The target is a PqqD family protein from Hyphomicrobiales.

Target sequence: MSENEVNLSCCLELASKVTLKAMGESEGGVLLKLDSGEMYTVNDTTVAFLETLDGKTTLSDAVGRLHGIFDVDREILESDLTSIAGELLDQKLIRIA

Starting nanobody, numbered sequentially along the chain: QVQLQESGGGLVQAGDSLRLSCTTSGSTFSLLERGWFRQAPGEEREFGASIAYLGEQNYADSVKGRFTISRDNAKNTVYLQMNSLKAEDTAVYYCAAKGPLGPPRMDQMNYWGQGTQVTVSS

Backbone model:
Amino acid sequence: MSENEVNLSCCLELASKVTLKAMGESEGGVLLKLDSGEMYTVNDTTVAFLETLDGKTTLSDAVGRLHGIFDVDREILESDLTSIAGELLDQKLIRIA
Amino acid sequence: QVQLQESGGGLVQAGDSLRLSCTTSGSTFSLLERGWFRQAPGEEREFGASIAYLGEQNYADSVKGRFTISRDNAKNTVYLQMNSLKAEDTAVYYCAAKGPLGPPRMDQMNYWGQGTQVTVSS
């Protein structure tokens, strides 16, 4: 359940009974665990990242797609998205497919 | 950790302009919403302006049309251009940032700078 479990070949998806409510493009959003009622706020870049997660897209492919949108070096984006994925996994908001 | 450092504050006359800068450093998180808040003596900290990473800008009504937030991602810096300054704009101005994942909280920002004083004399 650490960041060391996440690599660029992983396919990720929202965890069971977790829903994302995005507030609009370029806005943030909320993740809600339906079982517990726990809520987490996410910023606009995390919403965009979560929207790439369909269980079939690798983290590497998600980085590539988002690199076309975000004005940031690819190496930095890889590191940031891997770290964000680790945090989301630790909170059981996403899972490895 | 994300660290925020404000600069550009100072003493100006009413009607003048001033530009504040906020540079982000520290951890690998570059994907941040950033903003400016201010706190006048004896008042609660209040929202001034914000800019989402993907471009949407928001302003408090009290500064709309006079203040402009912008950013330079290559420098990890956001700016607050403050025009037509008034005595009531006197405050400590705080740079703030919202990270990728936050608690279920009402505050919008996870990280805060130390603040820079802006004083507008009439």

All structures and binding outcomes here are computed predictions, with no measured affinities behind them.

## Mutant 1: binder position 105

Alanine in place of Arg105 is predicted to leave binding essentially unchanged. Both side chains at this CDR3 position only graze target Thr41, which suggests that the arginine's length and charge contribute little. The starting design remains the running best.

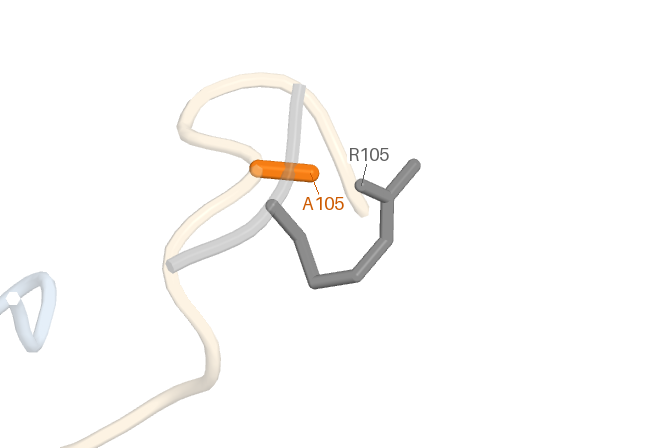
Alanine in place of Arg105, with the old side chain gray and the new one orange; target residues, blue in close-ups, are too distant to appear here. These views use one predicted model apiece and draw its polar contacts as dashes; a bond that most other predictions lack is treated as absent in the text.

## Mutant 2: binder positions 53, 56 and 99

Asparagine in place of both Tyr53 and Glu56, with glutamine in place of Gly99, receives a favorable binding prediction. In CDR2, Tyr53 rests against target Thr45 and Phe70 and hydrogen-bonds to the backbone of Asp71. Asn53 gives up that bond but stays against Phe70 and adds hydrogen bonds to target Asp44 and Thr45. Asn56 removes a negative charge near target Glu27 and hydrogen-bonds to Ser26. In CDR3, Gln99 loses the glycine's backbone bond to target Asn43.

In CDR1, Phe29 gains contact with target Asp80, Ile84 and Glu87, while Ser30 loses a hydrogen bond to Asp80 and Leu31 no longer packs against Thr45. Neutral amides plausibly suit this acidic surface, although no single change can be credited. All three are carried forward.

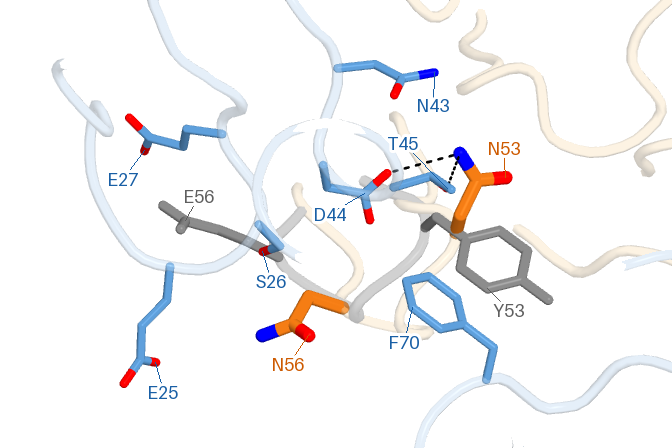
Asparagines in place of Tyr53 and Glu56, beside target Ser26, Glu27, Asp44, Thr45 and Phe70.

## Mutant 3: binder positions 33, 101 and 102

The binder bearing threonine in place of Glu33 and asparagine in place of both Leu101 and Gly102 is predicted to stick far worse than the running best. No reliable bound arrangement emerges. In the running best, Leu101 lies against target Tyr40, Glu87, Leu88 and Leu93, and Gly102 pairs backbone to backbone with target Thr41. A polar amide probably suits that largely hydrophobic patch poorly, and a side chain at 102 may disturb the pairing. Any benefit from removing Glu33's charge near target Asp44 cannot be separated out.

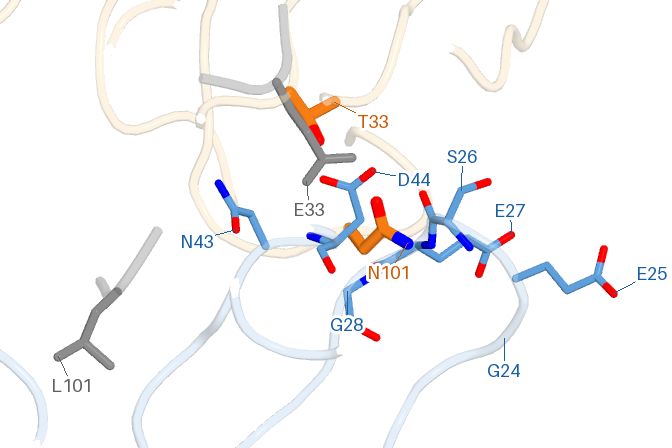
Asparagine in place of Leu101 and threonine in place of Glu33, laid onto the earlier pose, with target Ser26, Glu27, Asn43 and Asp44.

## Mutant 4: binder position 100

Carrying threonine in place of Pro100, the binder is expected to be much weaker than the running best. Pro100, in CDR3, hydrogen-bonds through its backbone to target Asn43 and Thr46 and packs against Ile84. The mutant cannot be placed on the target with confidence, perhaps because the proline ring holds the loop in the shape these bonds need.

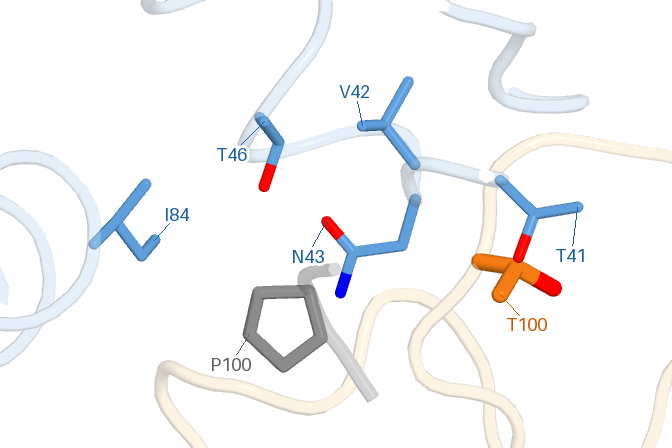
Threonine in place of Pro100, laid onto the earlier pose near target Asn43, Thr46 and Ile84.

## Mutant 5: binder position 31

Relative to the running best, the mutant with phenylalanine in place of Leu31 is predicted to bind worse. The leucine contacts target Val72 and Asp80, and its backbone bonds to Asn43 and Asp80. Phenylalanine trades all this for contact with target Thr45. Binder Ser30 regains a bond to Asp80, but Phe29 loses its packing there, as does Leu54 at target Asp44. The ring appears too bulky to sit as leucine does.

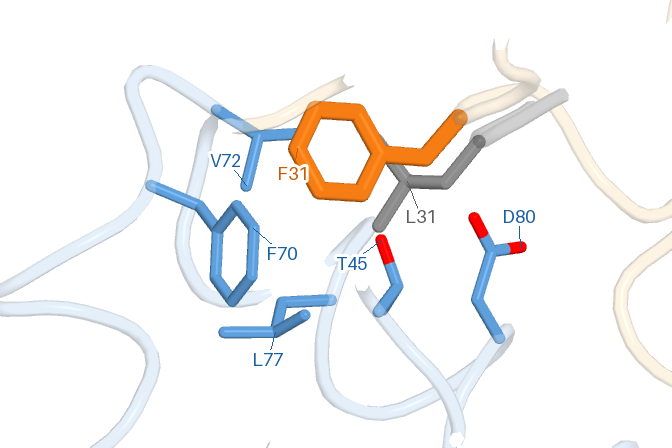
Phenylalanine in place of Leu31, among target Thr45, Phe70, Val72, Leu77 and Asp80.

## Mutant 6: binder position 103

The modelled complex with isoleucine in place of Pro103 is likely looser than with the running best. The proline's backbone hydrogen bond to target Thr41 disappears, and isoleucine merely brushes Met39 and Tyr40. Proline may serve to orient CDR3 against this target strand.

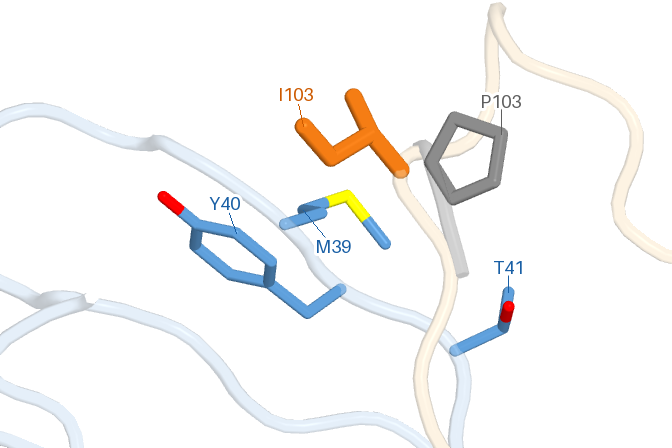
Isoleucine in place of Pro103, beside target Met39, Tyr40 and Thr41.

## Mutant 7: binder position 33

Proline in place of Glu33 is predicted to strengthen binding. The glutamate lies against target Asn43 and Asp44, bringing two negative charges together. Proline keeps the Asn43 contact without the charge, and binder Lys98 gains a backbone bond to Asn43 as Leu31 loses one. Relief of repulsion is a likely explanation, possibly helped by a stiffer CDR1. This mutant becomes the running best.

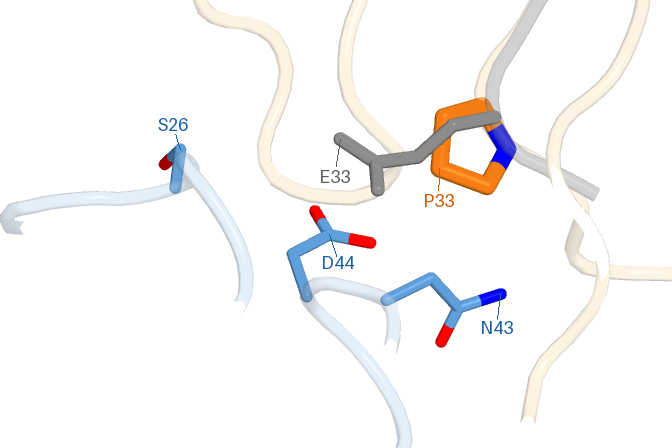
Proline in place of Glu33, near target Ser26, Asn43 and Asp44.

## Mutant 8: binder position 100

For alanine in place of Pro100, the computed call on binding is strongly unfavorable. No dependable complex is found to preserve the proline's contacts with target Asn43, Thr46 and Ile84. Since alanine is small, crowding is an unlikely cause, and loss of the ring's constraint fits both this result and that for threonine.

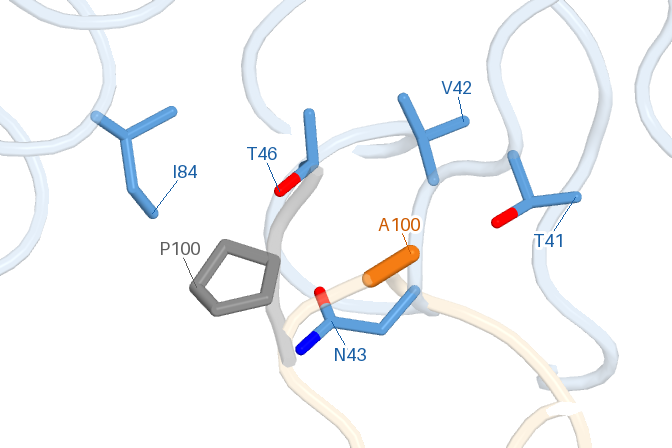
Alanine in place of Pro100, laid onto the earlier pose near target Asn43, Thr46 and Ile84.

## Mutant 9: binder positions 53 and 106

The binder bearing serine in place of both Asn53 and Met106 is expected to stick about as well as the running best. Ser53 retains the hydrogen bonds to target Asp44 and Thr45 but not the packing on Asp44 and Phe70. Ser106 gives up methionine's contacts with target Val30 and Thr41. Binder Leu31 may compensate, reaching target Phe70 and bonding to Thr45 through its backbone. A small polar residue seems sufficient at 53, but neither change is kept.

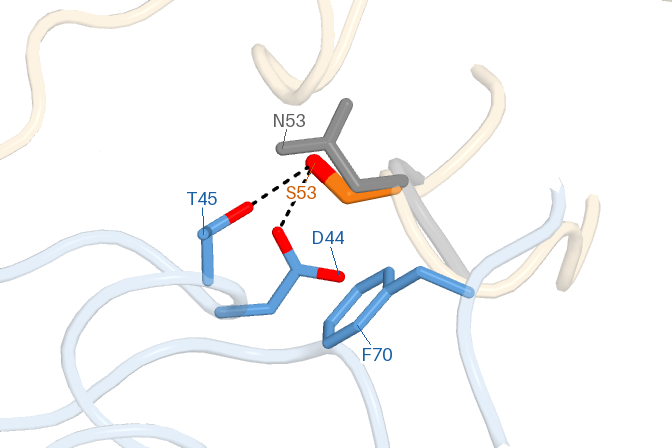
Serine in place of Asn53, beside target Asp44, Thr45 and Phe70.

## Mutant 10: binder position 100

Carrying leucine in place of Pro100, the binder is predicted to be far weaker than the running best, and its placement on the target is uncertain. Leucine could in principle match the hydrophobic contact with target Ile84, so nonpolar character alone apparently cannot maintain the neighboring backbone bonds.

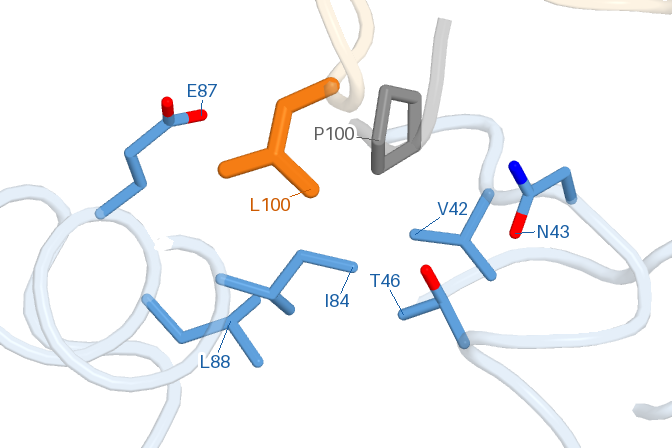
Leucine in place of Pro100, with target Asn43, Thr46, Ile84, Glu87 and Leu88.

## Mutant 11: binder position 28

Relative to the running best, valine in place of Thr28 is expected to weaken binding. This CDR1 threonine only skims target Asp80 and Ser83, and valine skims Asp80 alone, while binder Leu31 gains contact with target Phe70. These small differences do not explain the loss.

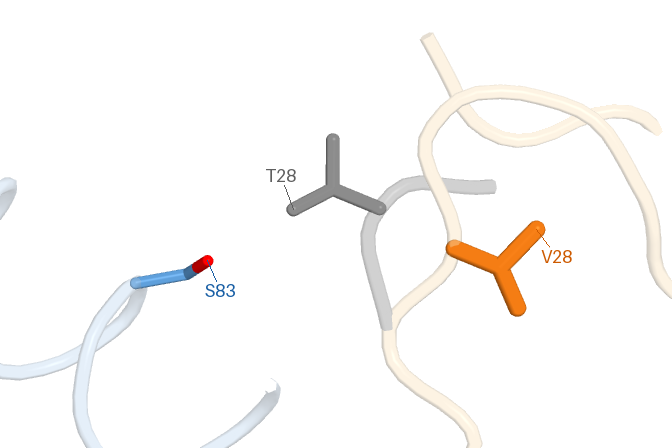
Valine in place of Thr28, near target Ser83.

## Mutant 12: binder positions 29, 103 and 105

With threonine in place of Phe29, asparagine in place of Pro103 and leucine in place of Arg105, the modelled complex is likely much looser than with the running best. Phe29 spans target Asp80, Ser83, Ile84 and Glu87 along a helix, whereas threonine reaches only Asp80. Asn103, like isoleucine earlier, loses the backbone bond to target Thr41, and Leu105 makes no lasting contact. Because alanine is tolerated at 105, the other two changes are the likelier causes.

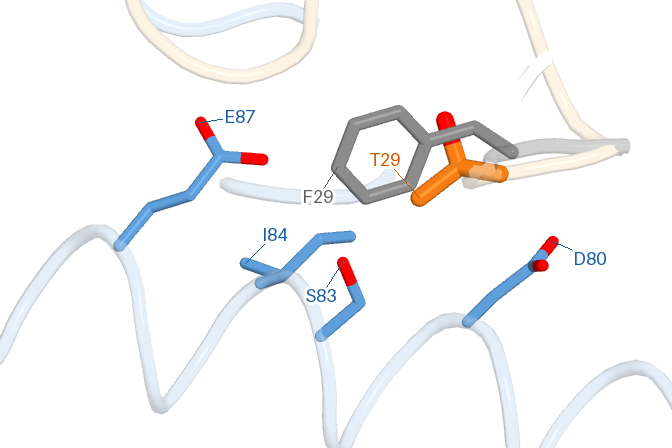
Threonine in place of Phe29, facing target Asp80, Ser83, Ile84 and Glu87.

## Mutant 13: binder positions 30, 52 and 54

Glycine in place of Ser30, serine in place of Ala52 and proline in place of Leu54 are together predicted to weaken binding greatly. No convincing binding mode remains. In the running best, the Ser30 backbone bonds to target Asp80, Ala52 touches Ser26, and Leu54 covers Ile69 and Phe70 while its backbone bonds to Asp44. Proline lacks leucine's reach and its backbone NH, and glycine may loosen CDR1, but their individual effects are unresolved.

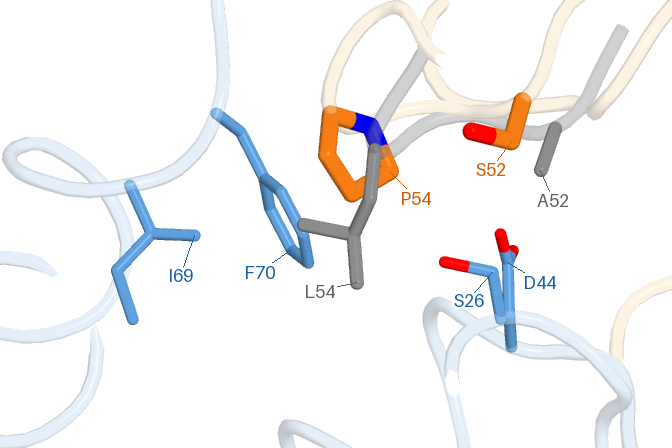
Proline in place of Leu54 and serine in place of Ala52, with target Ser26, Asp44, Ile69 and Phe70.

## Mutant 14: binder position 100

The predicted effect of methionine in place of Pro100 is strongly unfavorable, again without a trustworthy complex. Even a flexible hydrophobic chain cannot stand in for the ring beside target Asn43, Thr46 and Ile84. With threonine, alanine and leucine faring similarly, backbone geometry is the simplest shared explanation.

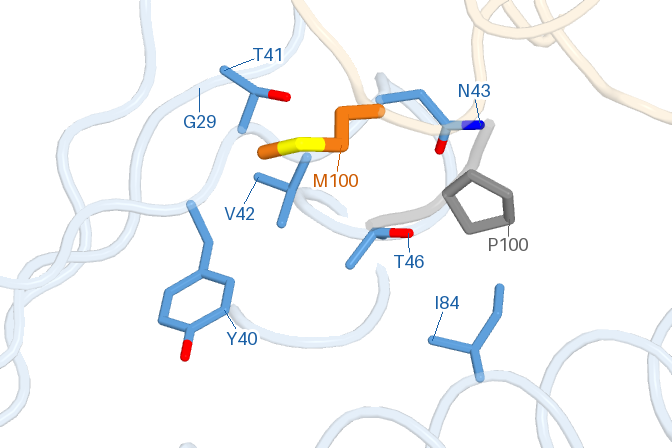
Methionine in place of Pro100, laid onto the earlier pose near target Tyr40, Asn43, Thr46 and Ile84.

## Mutant 15: binder positions 54, 56 and 102

The binder bearing glycine in place of Leu54, aspartate in place of Asn56 and serine in place of Gly102 is expected to stick far worse than the running best. Gly54 loses target Asp44, Ile69 and Phe70, Asp56 loses Ser26, and Ser102 forfeits the backbone pairing with Thr41. The binder shifts, taking its Phe29 away from target Ser83, Ile84 and Glu87. Lost packing, renewed negative charge near target Glu27 and a disturbed CDR3 could each contribute.

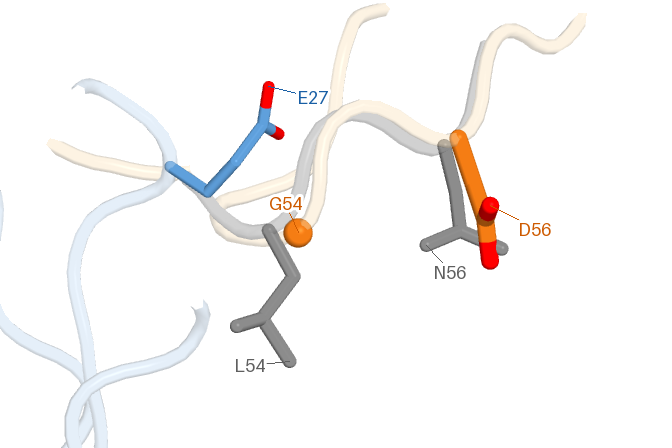
Glycine in place of Leu54 and aspartate in place of Asn56, with target Glu27 and the old binder laid onto the new pose.

## Mutant 16: binder positions 28 and 29

Carrying isoleucine in place of Thr28 and tyrosine in place of Phe29, the binder is predicted to be stronger than the running best. Tyr29 preserves the ring's contacts with target Asp80, Ser83, Ile84 and Glu87 and adds a hydrogen bond to Glu87. Ile28, like threonine, sits at the fringe of Asp80 and Ser83. The tyrosine hydroxyl is thus the more plausible source of the gain, though neither change is tested alone. Both are kept.

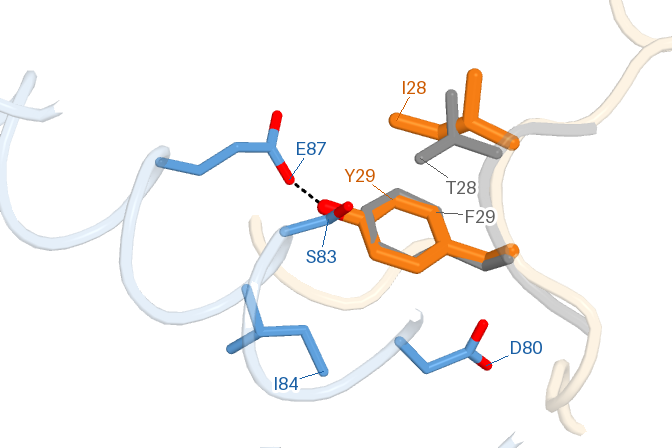
Tyrosine in place of Phe29 and isoleucine in place of Thr28, beside target Asp80, Ser83, Ile84 and Glu87.

## Final design

Mutant 16 is the best design overall, with a confidently modelled interface and much better predicted binding than the start. It carries Ile28, Tyr29, Pro33, Asn53, Asn56 and Gln99.

Final sequence: QVQLQESGGGLVQAGDSLRLSCTTSGSIYSLLPRGWFRQAPGEEREFGASIANLGNQNYADSVKGRFTISRDNAKNTVYLQMNSLKAEDTAVYYCAAKQPLGPPRMDQMNYWGQGTQVTVSS

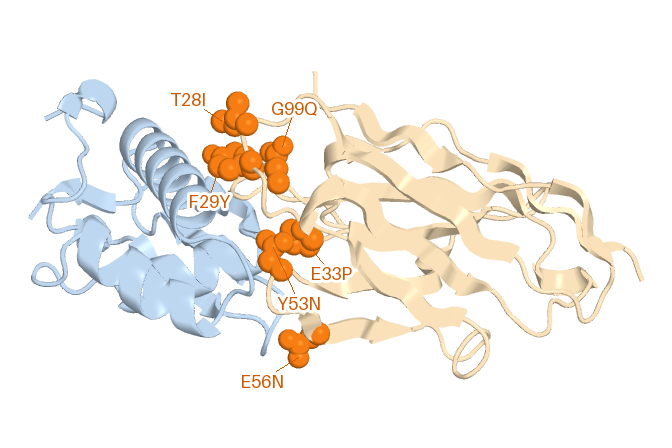
The whole final complex, with the target pale blue, the binder pale orange and side chains that differ from the start as orange spheres.

## What the predictions favor

In CDR3, the predictions favor a backbone shaped to hydrogen-bond with target Thr41, Asn43 and Thr46. Pro100 tolerates none of the replacements tried, and Pro103 is also preferred. Gly102 and the hydrophobic Leu101, which meets target Tyr40, Leu88 and Leu93, appear worth keeping, although they are only altered alongside other positions.

In CDR1, the favored residues are an aromatic at 29 along the target's Asp80 to Glu87 helix, ideally with a hydroxyl for Glu87, leucine at 31 and proline at 33. CDR2 does best with a small polar residue at 53 for target Asp44 and Thr45, leucine at 54 for Ile69 and Phe70, and a neutral amide at 56 beside Ser26. Binder positions 105 and 106 seem less demanding.

The predictions argue against acidic side chains facing target Glu27 or Asp44, phenylalanine at binder position 31, valine at 28, small replacements at 29 or 54, and changes that disturb the CDR3 backbone.